The starting design was an antibody Fv directed at SepF, a cell division protein from Bacillota. All structures and binding effects described here were computed predictions, not experimental findings.

Target sequence: MRRHESDKVVNIHTTTQLQVVLVKPERFEEAASIADNLNAKRTVVLNLESTNRDIARRLLDFLSGVAYASNGQIKRVANSTYIITPYNVDVMGDLIDELENNGMFM

Starting design: VH: QVQLVQSGAEVKKPGASVKVSCKASGYNIADYEMNWMRQAPGQGLEWMGWISAKSDEITYADKFQGRVTFTLDTSISTAYMELSRLRSDDTAVYYCARDIHGGDGSYDYWGQGTLVTVSS VL: DVVMTQSPLSLPVTLGQPASISCRSSQSLLYIIDLQTLHWYLQKPGQSPQLLIYLASKRASGVPDRFSGSGSGTDFTLKISRVEAEDVGVYYCMQDLHYPFTFGQGTKLEIK

The prefixes H: and L: mark the binder's heavy and light chains, and unprefixed residues belong to the target. Numbering is sequential along each chain.

The Fv sat across the target helix that begins at Arg53. H:Asp99 and L:Asp96 formed salt bridges with Arg53, L:Asp96 also paired with Arg57, and L:Tyr31 lay against Arg57, Leu60 and Asp61. CDR-H3 ran beside the helix, making backbone hydrogen bonds from H:Gly102 to Leu48 and Thr51 and from H:Gly103 to Arg57. Each step mutated the best design so far, called the reference.

## Step 1: L:Ile32

L:Ile32 to Val appeared detrimental to predicted binding. Both side chains touched Leu60, so the local contacts did not explain the loss, although a salt bridge from H:Glu57 to Arg58 disappeared elsewhere. The starting design remained the reference.

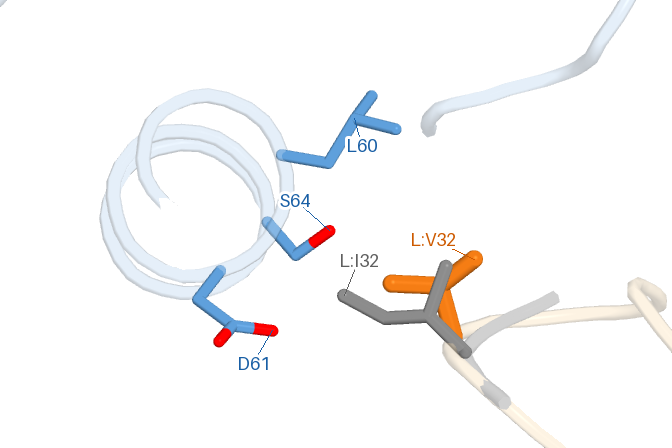
L:Ile32 to Val near Leu60, Asp61 and Ser64, with the old side chain gray, the new one orange and target residues blue. Each close-up shows one of several predicted models, with close polar atoms joined by dashes; the discussion ignores those that don't recur across predictions.

## Step 2: CDR-H3 and L:Ile33

For the variant combining H:His101 to Lys, H:Gly102 to Leu, H:Gly103 to Leu and L:Ile33 to Glu, predicted affinity fell. The leucines found packing partners but gave up the glycines' backbone hydrogen bonds, plausibly a poor exchange. H:Lys101 only grazed the target, L:Glu33 met Lys75 instead of Ile74, and L:Asp96 let go of Arg57. The set was discarded.

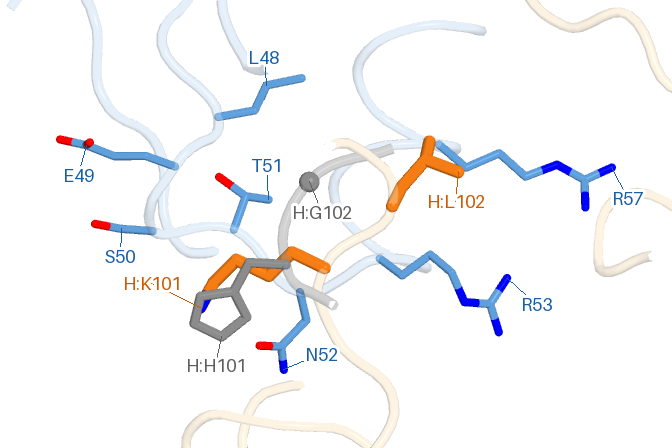
H:Gly102 to Leu and H:His101 to Lys beside Leu48 through Arg53 and Arg57.

## Step 3: H:His101 and L:Ile33

After H:His101 to Lys and L:Ile33 to Val, the binder was predicted to bind tighter. Lysine kept histidine's packing against Ser50 and Thr51 and added a hydrogen bond to the Ser50 backbone. Valine still touched Ile74, which L:Ile32 now reached too. Either mutation could have helped, and both entered the reference.

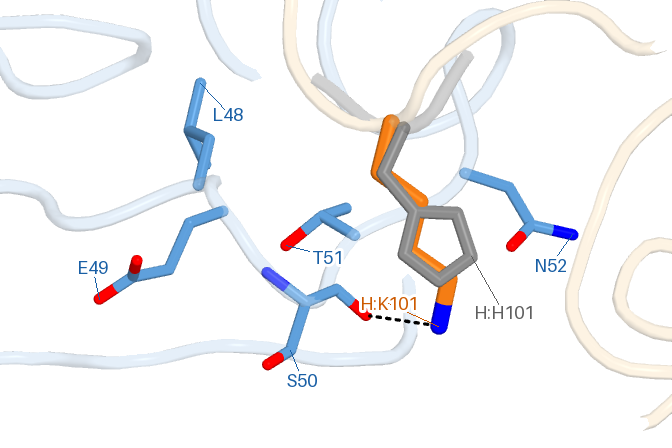
H:His101 to Lys beside the target loop from Leu48 to Asn52.

## Step 4: The heavy-chain loops

In the presence of H:Tyr32 to His, H:Ser52 to Thr, H:Gly102 to Ile and H:Asp104 to Glu, modelled binding appeared diminished. Isoleucine lost glycine's backbone bonds to Leu48 and Thr51, and threonine lost serine's bond to Asn52. Glutamate preserved the Arg76 salt bridge but not the bond to Tyr82, while H:His32 made no lasting contact. The thinner hydrogen bonding probably mattered, and none was kept.

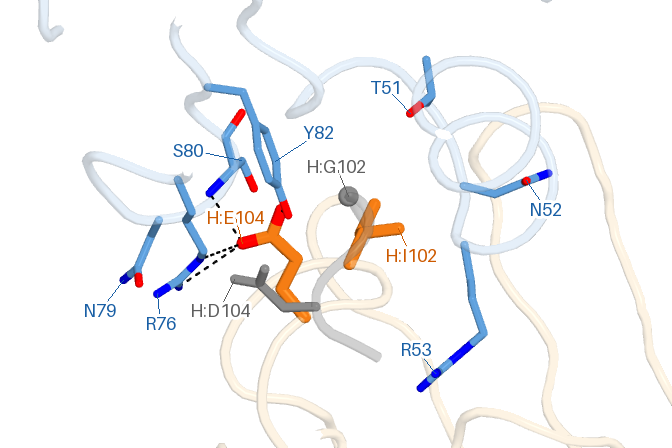
H:Asp104 to Glu and H:Gly102 to Ile with Thr51, Asn52, Arg76, Ser80 and Tyr82.

## Step 5: H:Gly103

With H:Gly103 to Pro, predicted binding improved. Proline retained the backbone hydrogen bond to Arg57 and settled its ring against Leu48, Ala56, Leu60 and Ser80. Filling this largely nonpolar patch, perhaps while stiffening the loop, seemed to outweigh losses such as the bond from H:Gly102 to Leu48. Proline was carried forward.

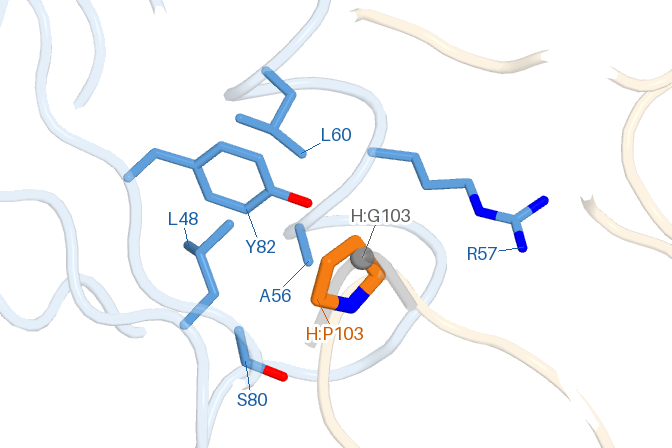
H:Gly103 to Pro among Leu48, Ala56, Arg57, Leu60, Ser80 and Tyr82.

## Step 6: H:Pro103 and the light chain

Together, H:Pro103 to Asp, L:Tyr31 to Phe, L:Ile32 to Leu and L:Tyr99 to Arg appeared severely detrimental to computed binding. Aspartate gained a salt bridge with Arg76 and hydrogen bonds to Ser80 and Tyr82, but burying a charge beside Leu60 may have been costly. Phenylalanine, lacking the hydroxyl, lost tyrosine's hydrogen bonds to Arg57 and Asp61. L:Leu32 still touched Leu60, and L:Arg99 found no stable partner. The reference stood.

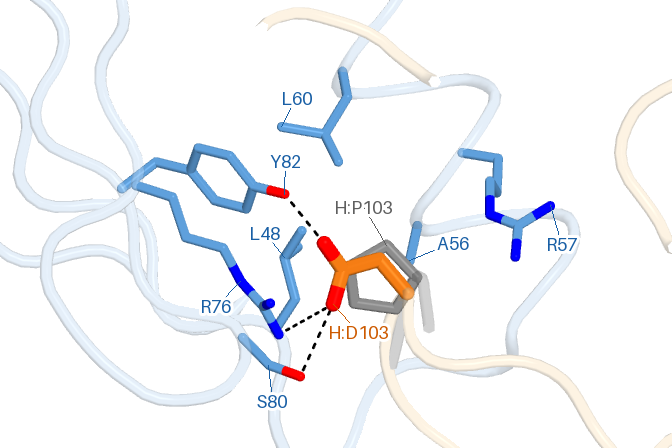
H:Pro103 to Asp with Leu48, Arg57, Leu60, Arg76, Ser80 and Tyr82.

## Step 7: H:Gly102 and L:Ile32

For the variant with H:Gly102 to Leu and L:Ile32 to Pro, predicted affinity fell sharply. In the reference, the glycine bonded to Thr51 and the isoleucine rested on Leu60. The variant could not be placed reliably on the target, leaving no new contacts to interpret, and it was dropped.

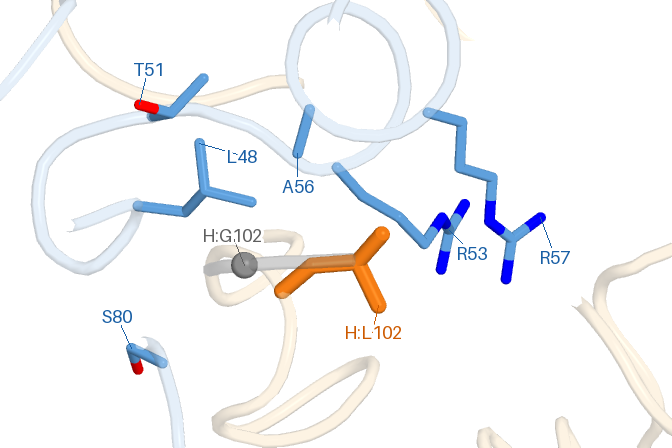
H:Gly102 to Leu with Leu48, Thr51, Arg53, Ala56, Arg57 and Ser80.

## Step 8: Facing the helix

After H:Glu33 to Leu, H:Trp50 to Tyr, H:Asp99 to Trp and L:Thr37 to Trp, the binder was expected to bind more loosely. H:Leu33 and H:Trp99 still touched Arg53 but could not replace the acids' salt bridges. H:Tyr50 kept contact with Asp54, and L:Trp37 reached Arg57. That packing, and a salt bridge gained between L:Asp96 and Arg53, apparently did not compensate. The reference was retained.

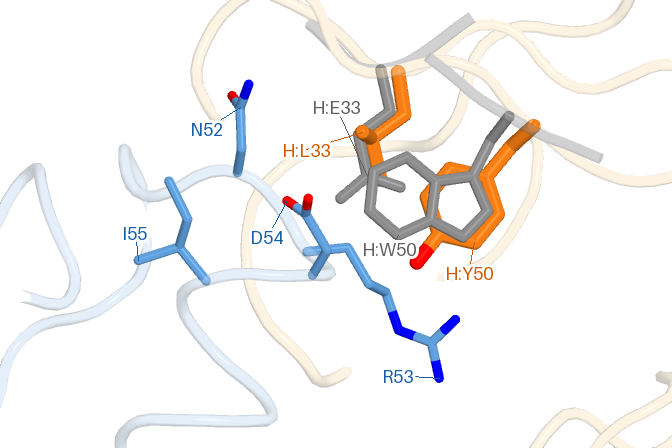
H:Glu33 to Leu and H:Trp50 to Tyr beside Asn52, Arg53, Asp54 and Ile55.

## Step 9: H:Glu33 and H:Asp104

In the presence of H:Glu33 to Asp and H:Asp104 to Tyr, predicted binding appeared essentially unaffected. The shorter acid left Arg53 and Asp54 to hydrogen-bond with Asn52. Tyrosine leaned on Asn79, whereas H:Asp104 had bonded to Arg57 through its backbone. Gains and losses may have cancelled, and the reference did not change.

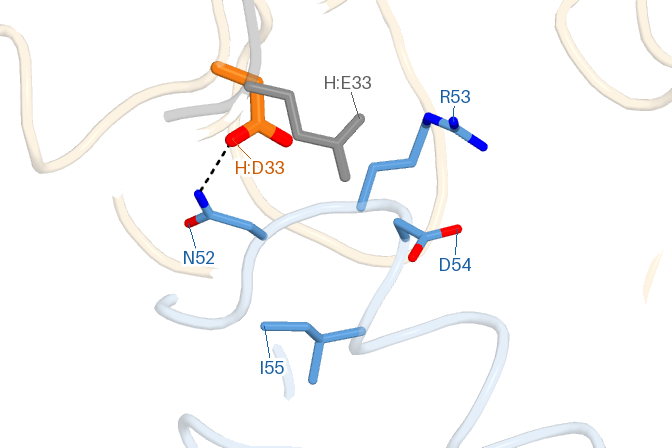
H:Glu33 to Asp near Asn52, Arg53, Asp54 and Ile55.

## Step 10: H:Lys54

With H:Lys54 to His, modelled binding suffered. Lysine had touched Ile55 and made a backbone hydrogen bond to Arg27, while histidine rested only on Asn52. The salt bridge from H:Glu33 to Arg53 also went, so the cost may have been spread across the interface. Lysine stayed.

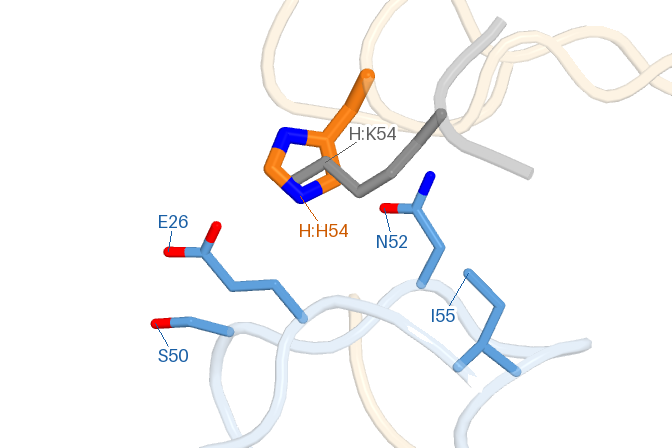
H:Lys54 to His with Glu26, Ser50, Asn52 and Ile55.

## Step 11: H:Asp31

H:Asp31 to His appeared detrimental to predicted binding. Both residues merely brushed Asn52, offering no local explanation. Elsewhere, Arg53 traded its salt bridge with H:Glu33 for one with L:Asp96, and H:Asp104 lost its bond to Arg57. The mutation was not kept.

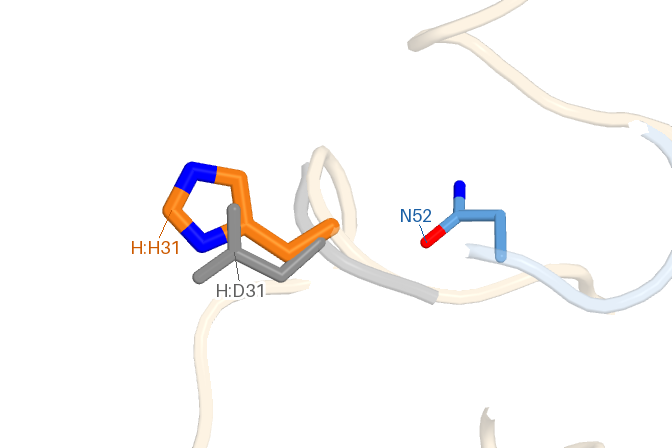
H:Asp31 to His beside Asn52.

## Step 12: H:Tyr32 and L:Leu35

For the variant with H:Tyr32 to Asp and L:Leu35 to Val, computed affinity fell. Valine sat closer to Arg76 than leucine had, and H:Asp32, like the tyrosine, hardly reached Asn52. The cost may have been indirect, since H:Glu33, H:Lys101 and H:Asp104 lost polar contacts with Arg53, Ser50 and Arg57, respectively. The reference held.

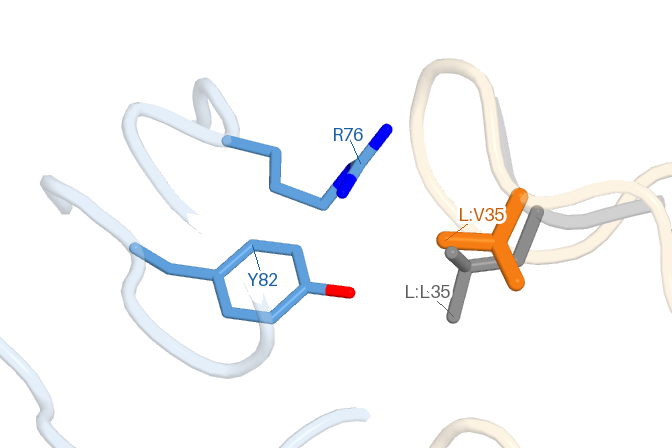
L:Leu35 to Val near Arg76 and Tyr82.

## Step 13: CDR-H2, CDR-H3 and CDR-L1

After H:Ser52 to Asp, H:Asp99 to Ser, L:Leu35 to Met and L:Thr37 to Leu, the binder was predicted to bind tighter. H:Asp52 kept the hydrogen bond to Asn52 and added packing there, as did H:Glu33 and H:Trp50 nearby. The long, flexible methionine lay against Arg76 and Tyr82, which leucine had only skimmed. H:Ser99 held Arg53 by a hydrogen bond instead of a salt bridge, and L:Leu37 stayed at the margin of Arg57. Closer packing plausibly helped, but no mutation could be credited alone. All four joined the reference.

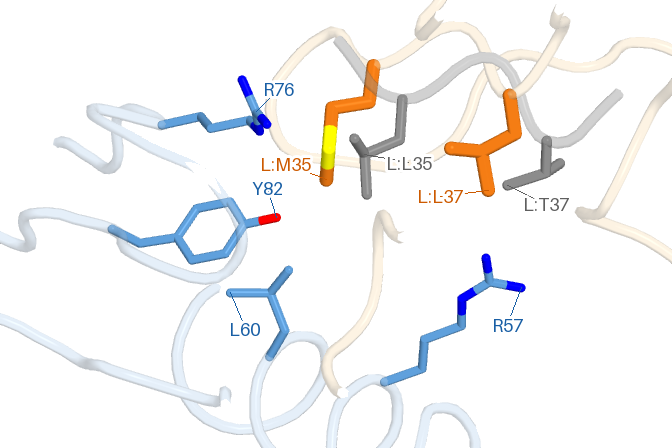
L:Leu35 to Met and L:Thr37 to Leu with Arg57, Leu60, Arg76 and Tyr82.

## Step 14: CDR-H1, CDR-H3 and CDR-L2

In the presence of H:Asp31 to His, H:Lys101 to Tyr, H:Gly102 to Tyr and L:Leu55 to Gln, predicted binding appeared greatly diminished. The tyrosines touched the target, but the backbone bonds from H:Lys101 to Ser80 and H:Gly102 to Thr51 vanished, suggesting that the bulky rings displaced the loop. Arg76 lost its packing with L:Leu55 and L:Met35, and H:His31 had no consistent partner. None was adopted.

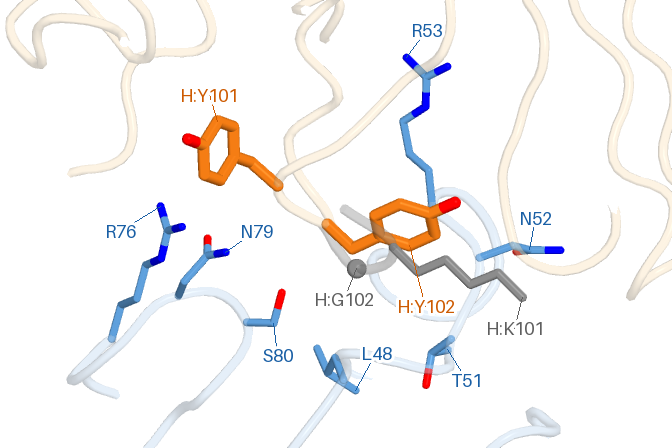
H:Gly102 to Tyr and H:Lys101 to Tyr with Thr51, Asn52, Arg53, Asn79 and Ser80.

## Step 15: H:Gly102 and H:Pro103

With H:Gly102 to Leu and H:Pro103 to Leu, modelled binding suffered badly. H:Leu102 abandoned Thr51 and took over proline's contacts with Leu48, Ala56 and Ser80. H:Leu103 was left scarcely touching the target, without the bond to Arg57. The loop seemed to have slipped out of register, and the pair was discarded.

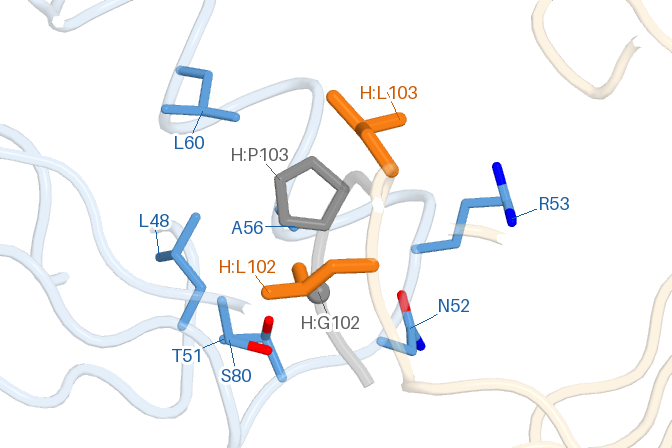
H:Gly102 to Leu and H:Pro103 to Leu among Leu48, Thr51, Arg53, Ala56, Leu60 and Ser80.

## Step 16: H:Gly102

H:Gly102 to Leu on its own appeared strongly detrimental to predicted binding. Leucine met Leu48 and Ser80 and bonded to Arg53 through its backbone, but the Thr51 bond was lost, as was that from H:Asp52 to Asn52. Every replacement with interpretable contacts, whether Leu, Ile or Tyr, had lost the Thr51 bond, suggesting that the backbones paired best with no side chain here. Glycine stayed.

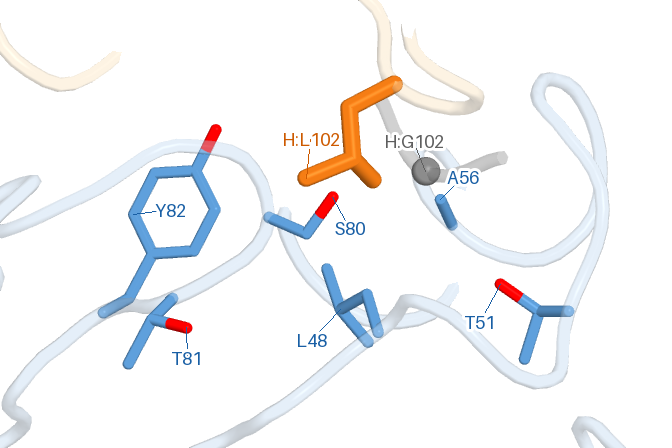
H:Gly102 to Leu with Leu48, Thr51, Ala56, Ser80, Thr81 and Tyr82.

## Step 17: L:Leu37

For the L:Leu37 to Lys variant, predicted affinity fell. Leucine had only grazed Arg57, whereas lysine brought a positive charge close to Arg53. Repulsion probably unsettled this basic patch, where backbone bonds from H:Pro103 and L:Asp96 to Arg57 and from H:Gly105 to Arg53 were lost. Leucine was retained.

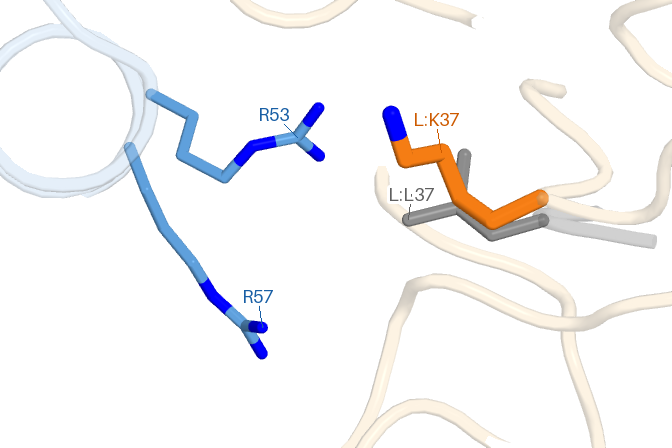
L:Leu37 to Lys near Arg53 and Arg57.

## The final design

The best design came from step 13. It had a confidently modelled interface and was predicted to bind far better than the start. It carried H:Ser52 to Asp, H:Asp99 to Ser, H:His101 to Lys, H:Gly103 to Pro, L:Ile33 to Val, L:Leu35 to Met and L:Thr37 to Leu.

Final sequence: VH: QVQLVQSGAEVKKPGASVKVSCKASGYNIADYEMNWMRQAPGQGLEWMGWIDAKSDEITYADKFQGRVTFTLDTSISTAYMELSRLRSDDTAVYYCARSIKGPDGSYDYWGQGTLVTVSS VL: DVVMTQSPLSLPVTLGQPASISCRSSQSLLYIVDMQLLHWYLQKPGQSPQLLIYLASKRASGVPDRFSGSGSGTDFTLKISRVEAEDVGVYYCMQDLHYPFTFGQGTKLEIK

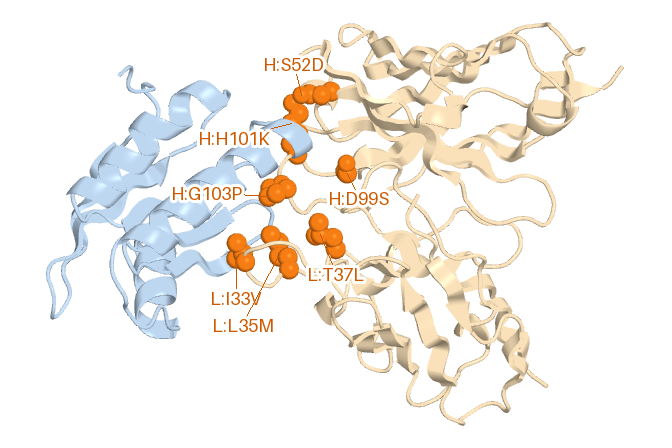
The final complex, with the target pale blue, the binder pale orange and side chains that differ from the start as orange spheres.

## What SepF wanted from a binder

The predictions most clearly favored a compact CDR-H3 tip, with H:Gly102 pairing with the Thr51 backbone and H:Pro103 filling the patch formed by Leu48, Ala56 and Leu60. Single mutations supported both choices.

Other preferences rested on grouped mutations and the final contacts. Asn52 and Arg53 suited acidic or hydrogen-bonding partners, supplied by H:Glu33, H:Asp52, H:Ser99 and L:Asp96. L:Tyr31 offered Arg57 and Asp61 both a ring and a hydroxyl. The strand surface around Ile74, Arg76 and Tyr82 suited the nonpolar L:Val33, L:Met35 and L:Leu55. H:Asp104 paired with Arg76, though one variant replaced it without a net predicted loss.

The predictions argued against bulk in place of H:Gly102 and a positive charge in place of L:Leu37, and less directly against a charge in place of H:Pro103 or exchanging the polar partners of Arg53 for hydrophobic ones. They favored added packing that left the backbone bonds to Thr51 and Arg57 intact.